Researcher: A lone tyrosine sits in a long loop of the binding site on our target, a TonB family C-terminal domain from Prevotella.

The target sequence is: MKKSTLTFLFLMSVFASIQAQTAGMPADTTKIYRVIDKMPQYPGGQGALRAFLVSNLHYPVIAEKSGVQGRVVMKFTVGKDGSIRNLSAADCKITDYDKKVFNRLTAGEQERLRKACAKGFAKEAVRVVRAMPKWEPAEMDGEKVDVAFSLPVSFRLK

The starting minibinder, with three helices, is: MDEFEDELEGTLDAEFDNMYNALGSDNPRARRIVKRAFREFREEVLEEFKELKDEYDEDELFDLFDELFDEAYEDLKRELRRLQ

A model of the two together, with the target as the first chain:
Amino acid sequence: MKKSTLTFLFLMSVFASIQAQTAGMPADTTKIYRVIDKMPQYPGGQGALRAFLVSNLHYPVIAEKSGVQGRVVMKFTVGKDGSIRNLSAADCKITDYDKKVFNRLTAGEQERLRKACAKGFAKEAVRVVRAMPKWEPAEMDGEKVDVAFSLPVSFRLK
Amino acid sequence: MDEFEDELEGTLDAEFDNMYNALGSDNPRARRIVKRAFREFREEVLEEFKELKDEYDEDELFDLFDELFDEAYEDLKRELRRLQ
């Protein structure tokens, strides 16, 4: 029930925005979208991707010992040949830490620890994405195309 | 906010970014429309998923999330094609 409501609200917002921007234009002049028919996909789909990350992600030792958790957004291009190109770690966020460890540190030491953990997360996320097999490329109008992709990689302690 | 909620937030942002990249990658009007819709509904979508935490475990929520976004993208494609 809630799933259908979420999908409906999202689509209504996007559709209303499109209609507002195209109102009064002839139908053939309102073609303002190129739509990827098939999104790029890790081989085996989203479940296989999550399983790969669970199995292959190594927790940086400094972050594990400090109770530091975080998230890295990996950005890359999935090429029409399935290759991963232009890989970067775009947005690394610390989401939690062990307060007992941090409370014993000065503010400067805390900042250095956060930065070291963020660097560790980014380095590991880069390694894991580079270890992936070729992806299934995106398709548009029956042709394989390059497309940019964002993949969040989360580091959580049990 | 707990670590799972932070992970949901990041996943949602990434999925909207992926839809943004898939829609009219060379058409700035399409890109603005998707970004605006995302900003208007981001918090509402997050609140709905947070409420679902009481009904589903984390793995079930990610499966639901994946299914929702796949369906949303297919529906969005269908609606955009009708406008062409």

Modeller: The structures and binding outcomes here are all computer predictions, not measurements. Mutations are always in the binder, and residues written like Tyr33 are the target's unless I say otherwise.

Researcher: What happens with leucine 76 to proline and arginine 81 to histidine, both in helix 3?

Modeller: Predicted affinity falls sharply. The leucine rests against Leu11 and Val14, and the arginine pairs with Asp37. The mutated binder has no reliable placement. Proline probably disrupts the helix, though either mutation could contribute.

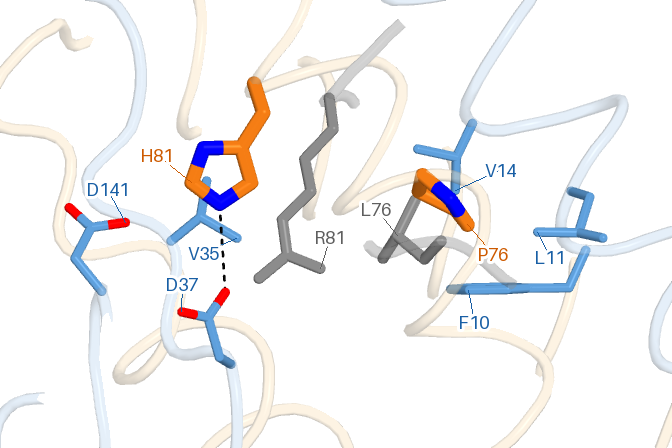
Leucine 76 to proline and arginine 81 to histidine, with old side chains gray, new ones orange, and target residues including Leu11, Val14 and Asp37 blue. These views use one predicted model apiece and draw its polar contacts as dashes; the text follows the consensus of the predictions, so the two can differ.

Researcher: And alanine 22 to glutamine with isoleucine 33 to leucine?

Modeller: The calculation strongly disfavors them. The alanine fits against Ile36 and Met39, while the isoleucine meets the target helix around Ile18. Glutamine may be too bulky, but there is no dependable structure to check.

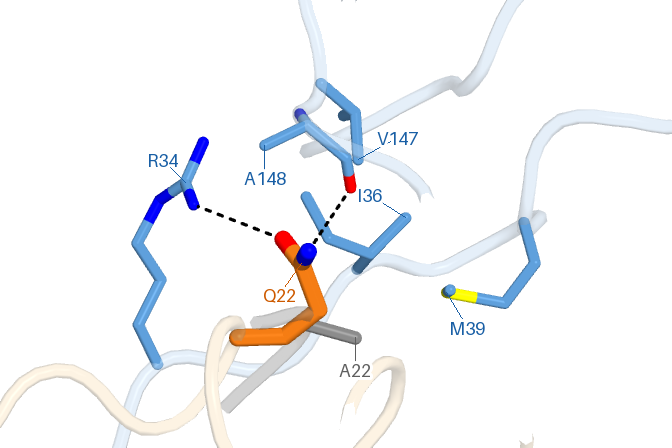
Alanine 22 to glutamine, beside target Ile36 and Met39.

Researcher: What about asparagine 21 to arginine with aspartate 26 to alanine?

Modeller: Computed binding is about unchanged. The arginine approaches the like-charged Lys75, and position 26 trades its salt bridge to Arg34 for contact with Tyr33. That bridge seems dispensable.

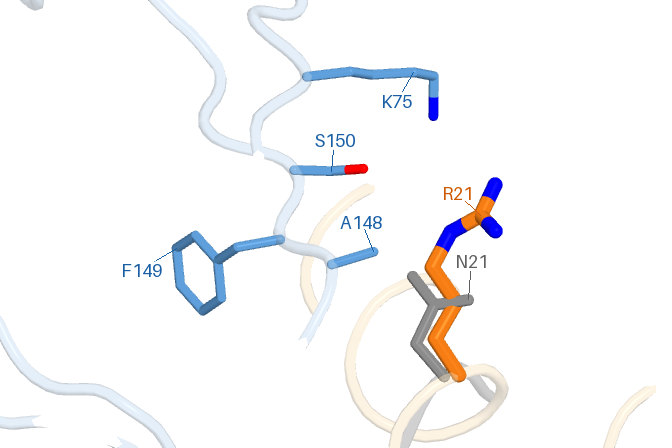
Asparagine 21 to arginine, near target Lys75 and Ala148.

Researcher: How does phenylalanine 41 to tyrosine fare, in helix 2?

Modeller: Predicted affinity rises, making this the best design so far. The ring keeps Ser13 and loses Leu9. Its new hydroxyl shows no hydrogen bond to the target, so the contacts leave the gain unexplained.

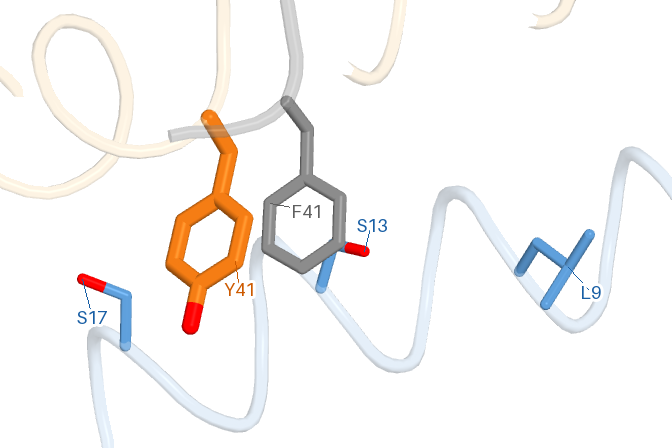
Phenylalanine 41 to tyrosine, with target Leu9 and Ser13.

Researcher: On that design, what do alanine 22 to isoleucine and leucine 64 to serine do?

Modeller: Computed binding goes down steeply. Isoleucine still touches Ile36 and Met39, but the backbone hydrogen bond to Ile36 disappears. Serine hardly reaches Lys3 and Leu6, which the leucine covers. Crowding, lost packing or both could be responsible.

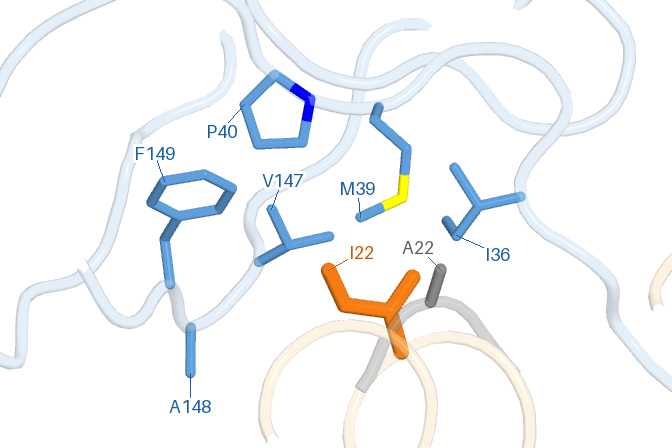
Alanine 22 to isoleucine, beside target Ile36 and Met39.

Researcher: And asparagine 21 to leucine with tyrosine 73 to phenylalanine?

Modeller: That pair is expected to reduce affinity. Leucine adds contact with Phe149. Phenylalanine stays against Met39 but lacks the hydroxyl that bonds to the Ile36 backbone, a plausible cost that this pair cannot isolate.

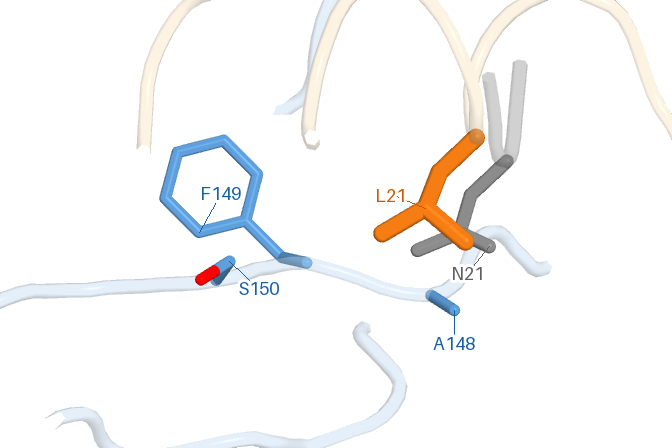
Asparagine 21 to leucine, with target Ala148 and Phe149.

Researcher: What about reversing a charge, arginine 36 to glutamate?

Modeller: Predicted affinity holds level, so arginine stays. Packing against Gln21 becomes a hydrogen bond, and that neutral partner apparently accepts either charge.

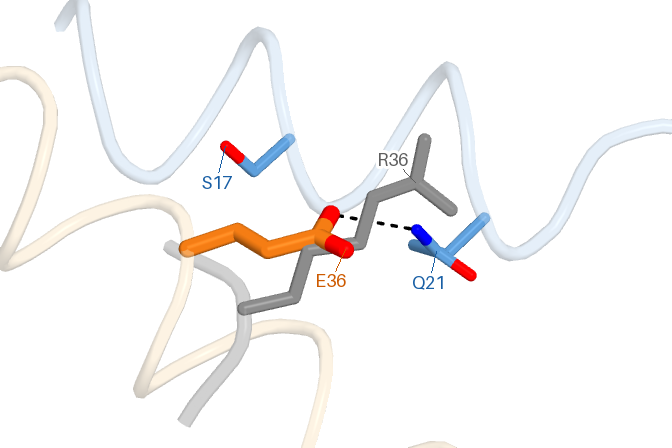
Arginine 36 to glutamate, near target Ser17 and Gln21.

Researcher: And tyrosine 41 back to phenylalanine, with alanine 72 to phenylalanine?

Modeller: Computed binding goes up, and this becomes the best design so far. Position 41 moves from Ser13 to Val14. At 72, alanine touches Phe10, whereas the ring reaches Val14 and Ile18, probably covering more of that hydrophobic helix. Only position 72 now differs from the start, so it accounts for the gain over the starting design.

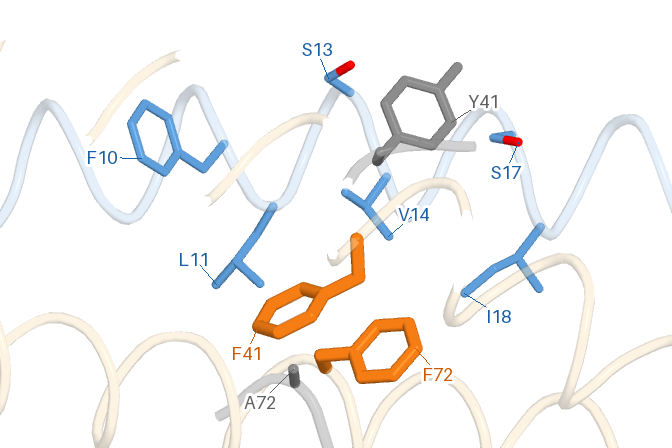
Alanine 72 to phenylalanine and tyrosine 41 to phenylalanine, along target Phe10, Ser13, Val14 and Ile18.

Researcher: From there, what of phenylalanine 72 to valine with arginine 81 to asparagine?

Modeller: Predicted affinity falls. The binder shifts, with valine meeting Thr7 and Phe10 instead of Val14 and Ile18, and the salt bridge from position 81 to Asp37 is gone. Either loss could matter.

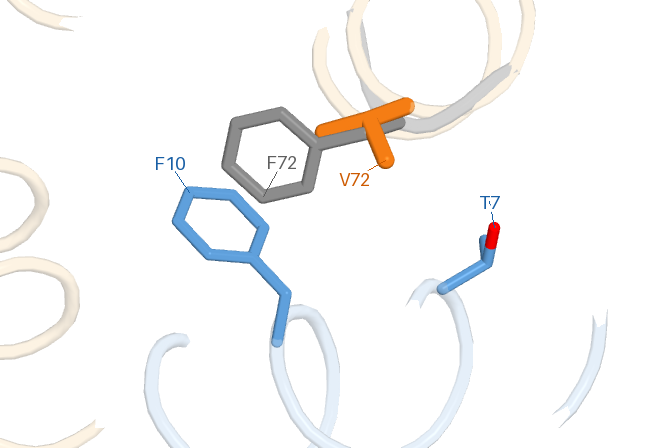
Phenylalanine 72 to valine near target Thr7 and Phe10, with the old binder laid onto the new pose.

Researcher: What does phenylalanine 4 to methionine do?

Modeller: The calculation has no clear preference, so phenylalanine remains. Both side chains only graze Arg156, suggesting that this position contributes little to the interface.

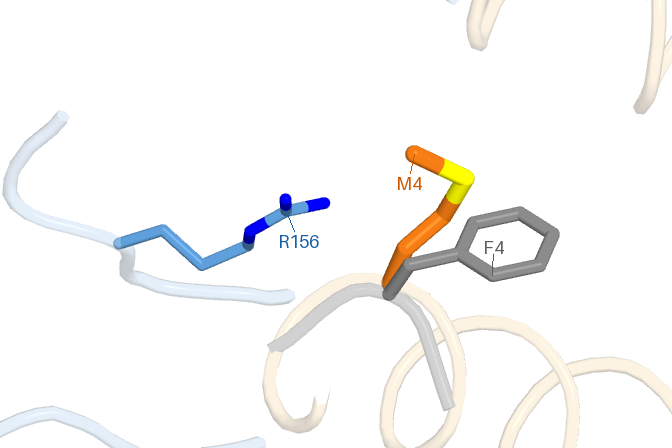
Phenylalanine 4 to methionine, near target Arg156.

Researcher: And phenylalanine 62 to glutamine?

Modeller: Computed binding stays much the same, and the mutation is not kept. Glutamine lies against Arg50 as the ring does and adds a hydrogen bond, which perhaps only replaces bonds to water.

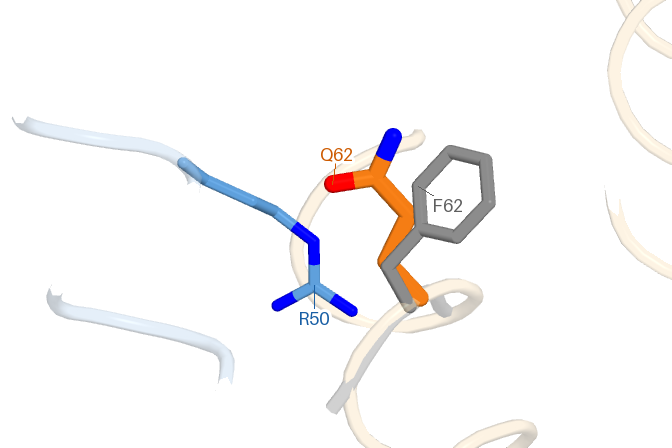
Phenylalanine 62 to glutamine, beside target Arg50.

Researcher: How about lysine 77 to aspartate, in helix 3?

Modeller: It is expected to reduce affinity greatly. Contact with Val35 survives, but the hydrogen bond to the Asp37 backbone goes, as does the one between binder Ala22 and Ile36. Aspartate is probably too short, and Asp37 may repel it.

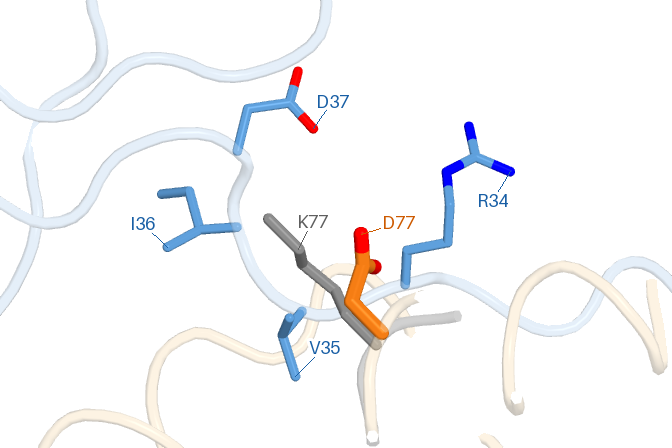
Lysine 77 to aspartate, with target Val35 and Asp37.

Researcher: And alanine 14 to asparagine, in helix 1?

Modeller: The calculation disfavors it. Alanine sits against Ser150 and Pro152 on a target strand. Asparagine adds hydrogen bonds to Ser150, yet the binder's salt bridges to Lys75 and Arg156 give way to others. The larger side chain may nudge the helix out of place.

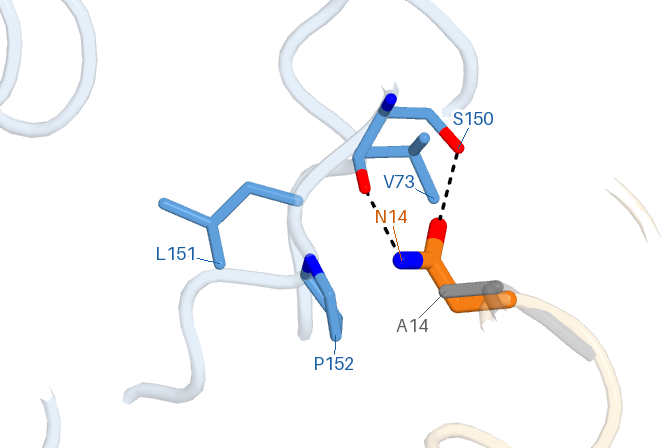
Alanine 14 to asparagine, against target Ser150, Leu151 and Pro152.

Researcher: One turn along, what about asparagine 18 to aspartate?

Modeller: Predicted affinity falls a long way. The contacts don't explain it: aspartate keeps the packing against Phe149 and the bond to the Ser150 backbone, and even adds a bond to that serine's side chain. Partly burying a charge may be the cost.

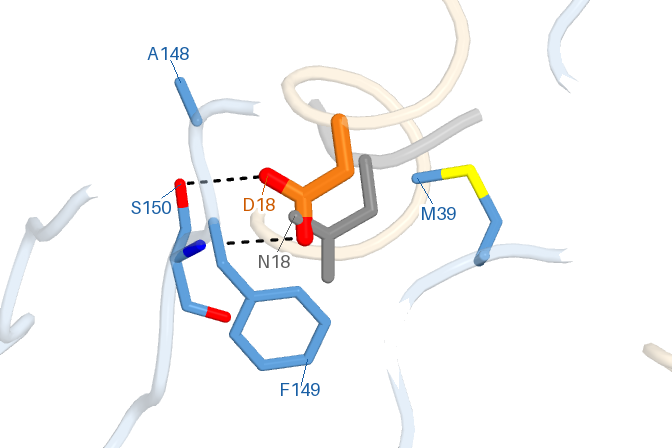
Asparagine 18 to aspartate, with target Phe149 and Ser150.

Researcher: And glutamate 43 to arginine with phenylalanine 62 to leucine?

Modeller: Computed binding scarcely moves, and neither is carried forward. Position 43 has no lasting target contact in either form, and leucine takes over the ring's contact with Arg50.

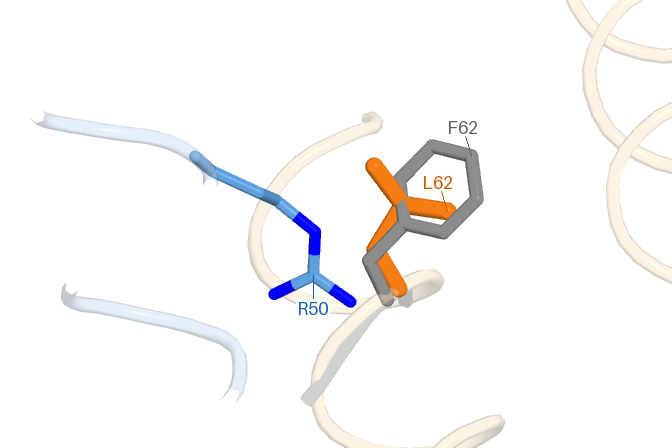
Phenylalanine 62 to leucine, beside target Arg50.

Researcher: What comes of glutamate 7 to serine with glutamate 79 to arginine?

Modeller: Computed binding goes down. Serine loses the salt bridge to Arg156 and most contact with Ser154. Arginine keeps Ile18 but loses the hydrogen bond to Thr22. Both lose polar partners, so the cost may be shared.

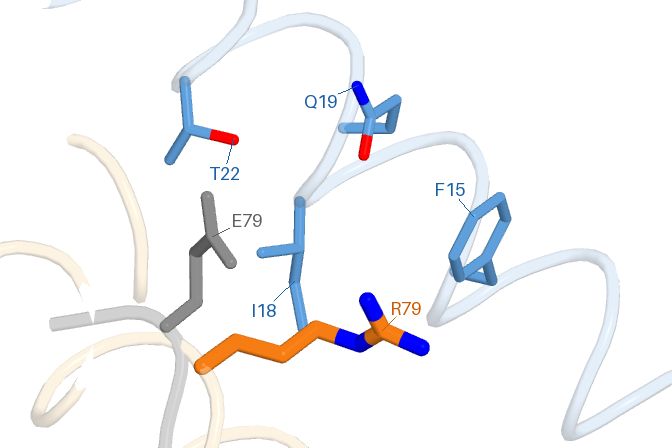
Glutamate 79 to arginine, near target Ile18 and Thr22.

Researcher: And methionine 19 to glutamine with arginine 32 to tryptophan?

Modeller: Together they are expected to enhance affinity, and both are kept. Position 19 only brushes Met39 either way. The arginine hardly reaches Gln21, whereas tryptophan lies against both Gln21 and Ile18. Nearby, the binder's backbone exchanges a bond to Ile36 for bonds to Arg34. The broad ring is a plausible cause, but its effect is not isolated.

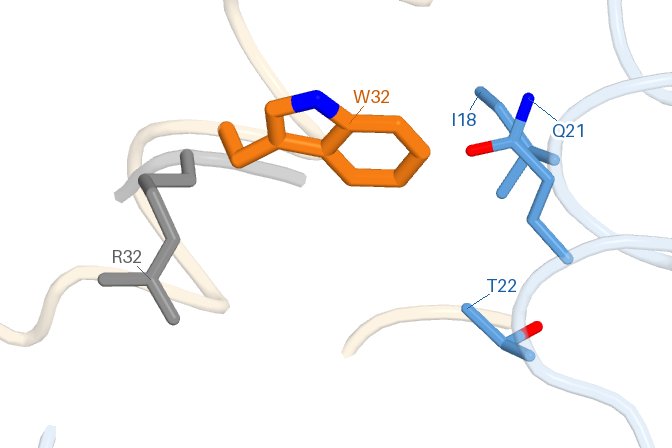
Arginine 32 to tryptophan, with target Ile18, Gln21 and Thr22.

Researcher: On that design, what does leucine 83 to lysine do?

Modeller: It is heavily disfavored by the calculation. Leucine touches Thr22 and bonds backbone to backbone with Asp28, while lysine makes no lasting contact. The charged side chain probably prefers water, releasing this end of helix 3.

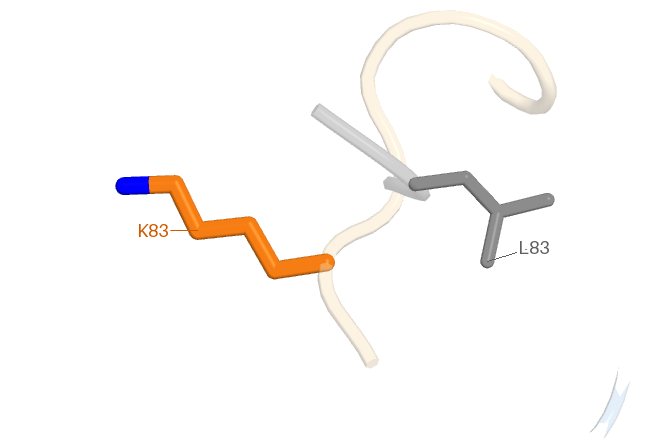
Leucine 83 to lysine, with the old binder laid onto the new pose.

Researcher: Which design is best overall?

Modeller: The one combining methionine 19 to glutamine, arginine 32 to tryptophan and alanine 72 to phenylalanine. Its predicted affinity is far above the start's, and its interface is modelled confidently.

Its sequence is: MDEFEDELEGTLDAEFDNQYNALGSDNPRARWIVKRAFREFREEVLEEFKELKDEYDEDELFDLFDELFDEFYEDLKRELRRLQ

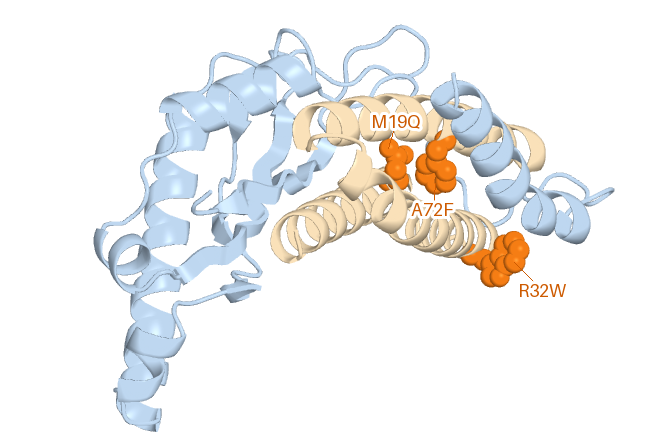
The final complex, with the target pale blue, the binder pale orange, and side chains that differ from the start as orange spheres.

Researcher: So what does this target want from a binder?

Modeller: Against its hydrophobic helix, the predictions favor large nonpolar side chains: binder Phe72, which ends up against target Leu11 and Phe15, binder Leu83, and possibly binder Trp32, favored together with glutamine at 19. Along the target strand, they favor the binder's small Ala14 and neutral Asn18. Beside target Asp37, they favor the binder's long, positive Lys77.

Paired mutations suggest, less firmly, keeping the binder's Glu7, Ala22, Leu64, Tyr73, Leu76, Glu79 and Arg81. Binder positions 4, 36, 43 and 62 appear tolerant. The predictions argue against aspartate at 18 or 77, lysine at 83, and probably extra bulk at 14 or 22 and proline within helix 3. An added hydrogen bond alone is no assurance of better computed binding.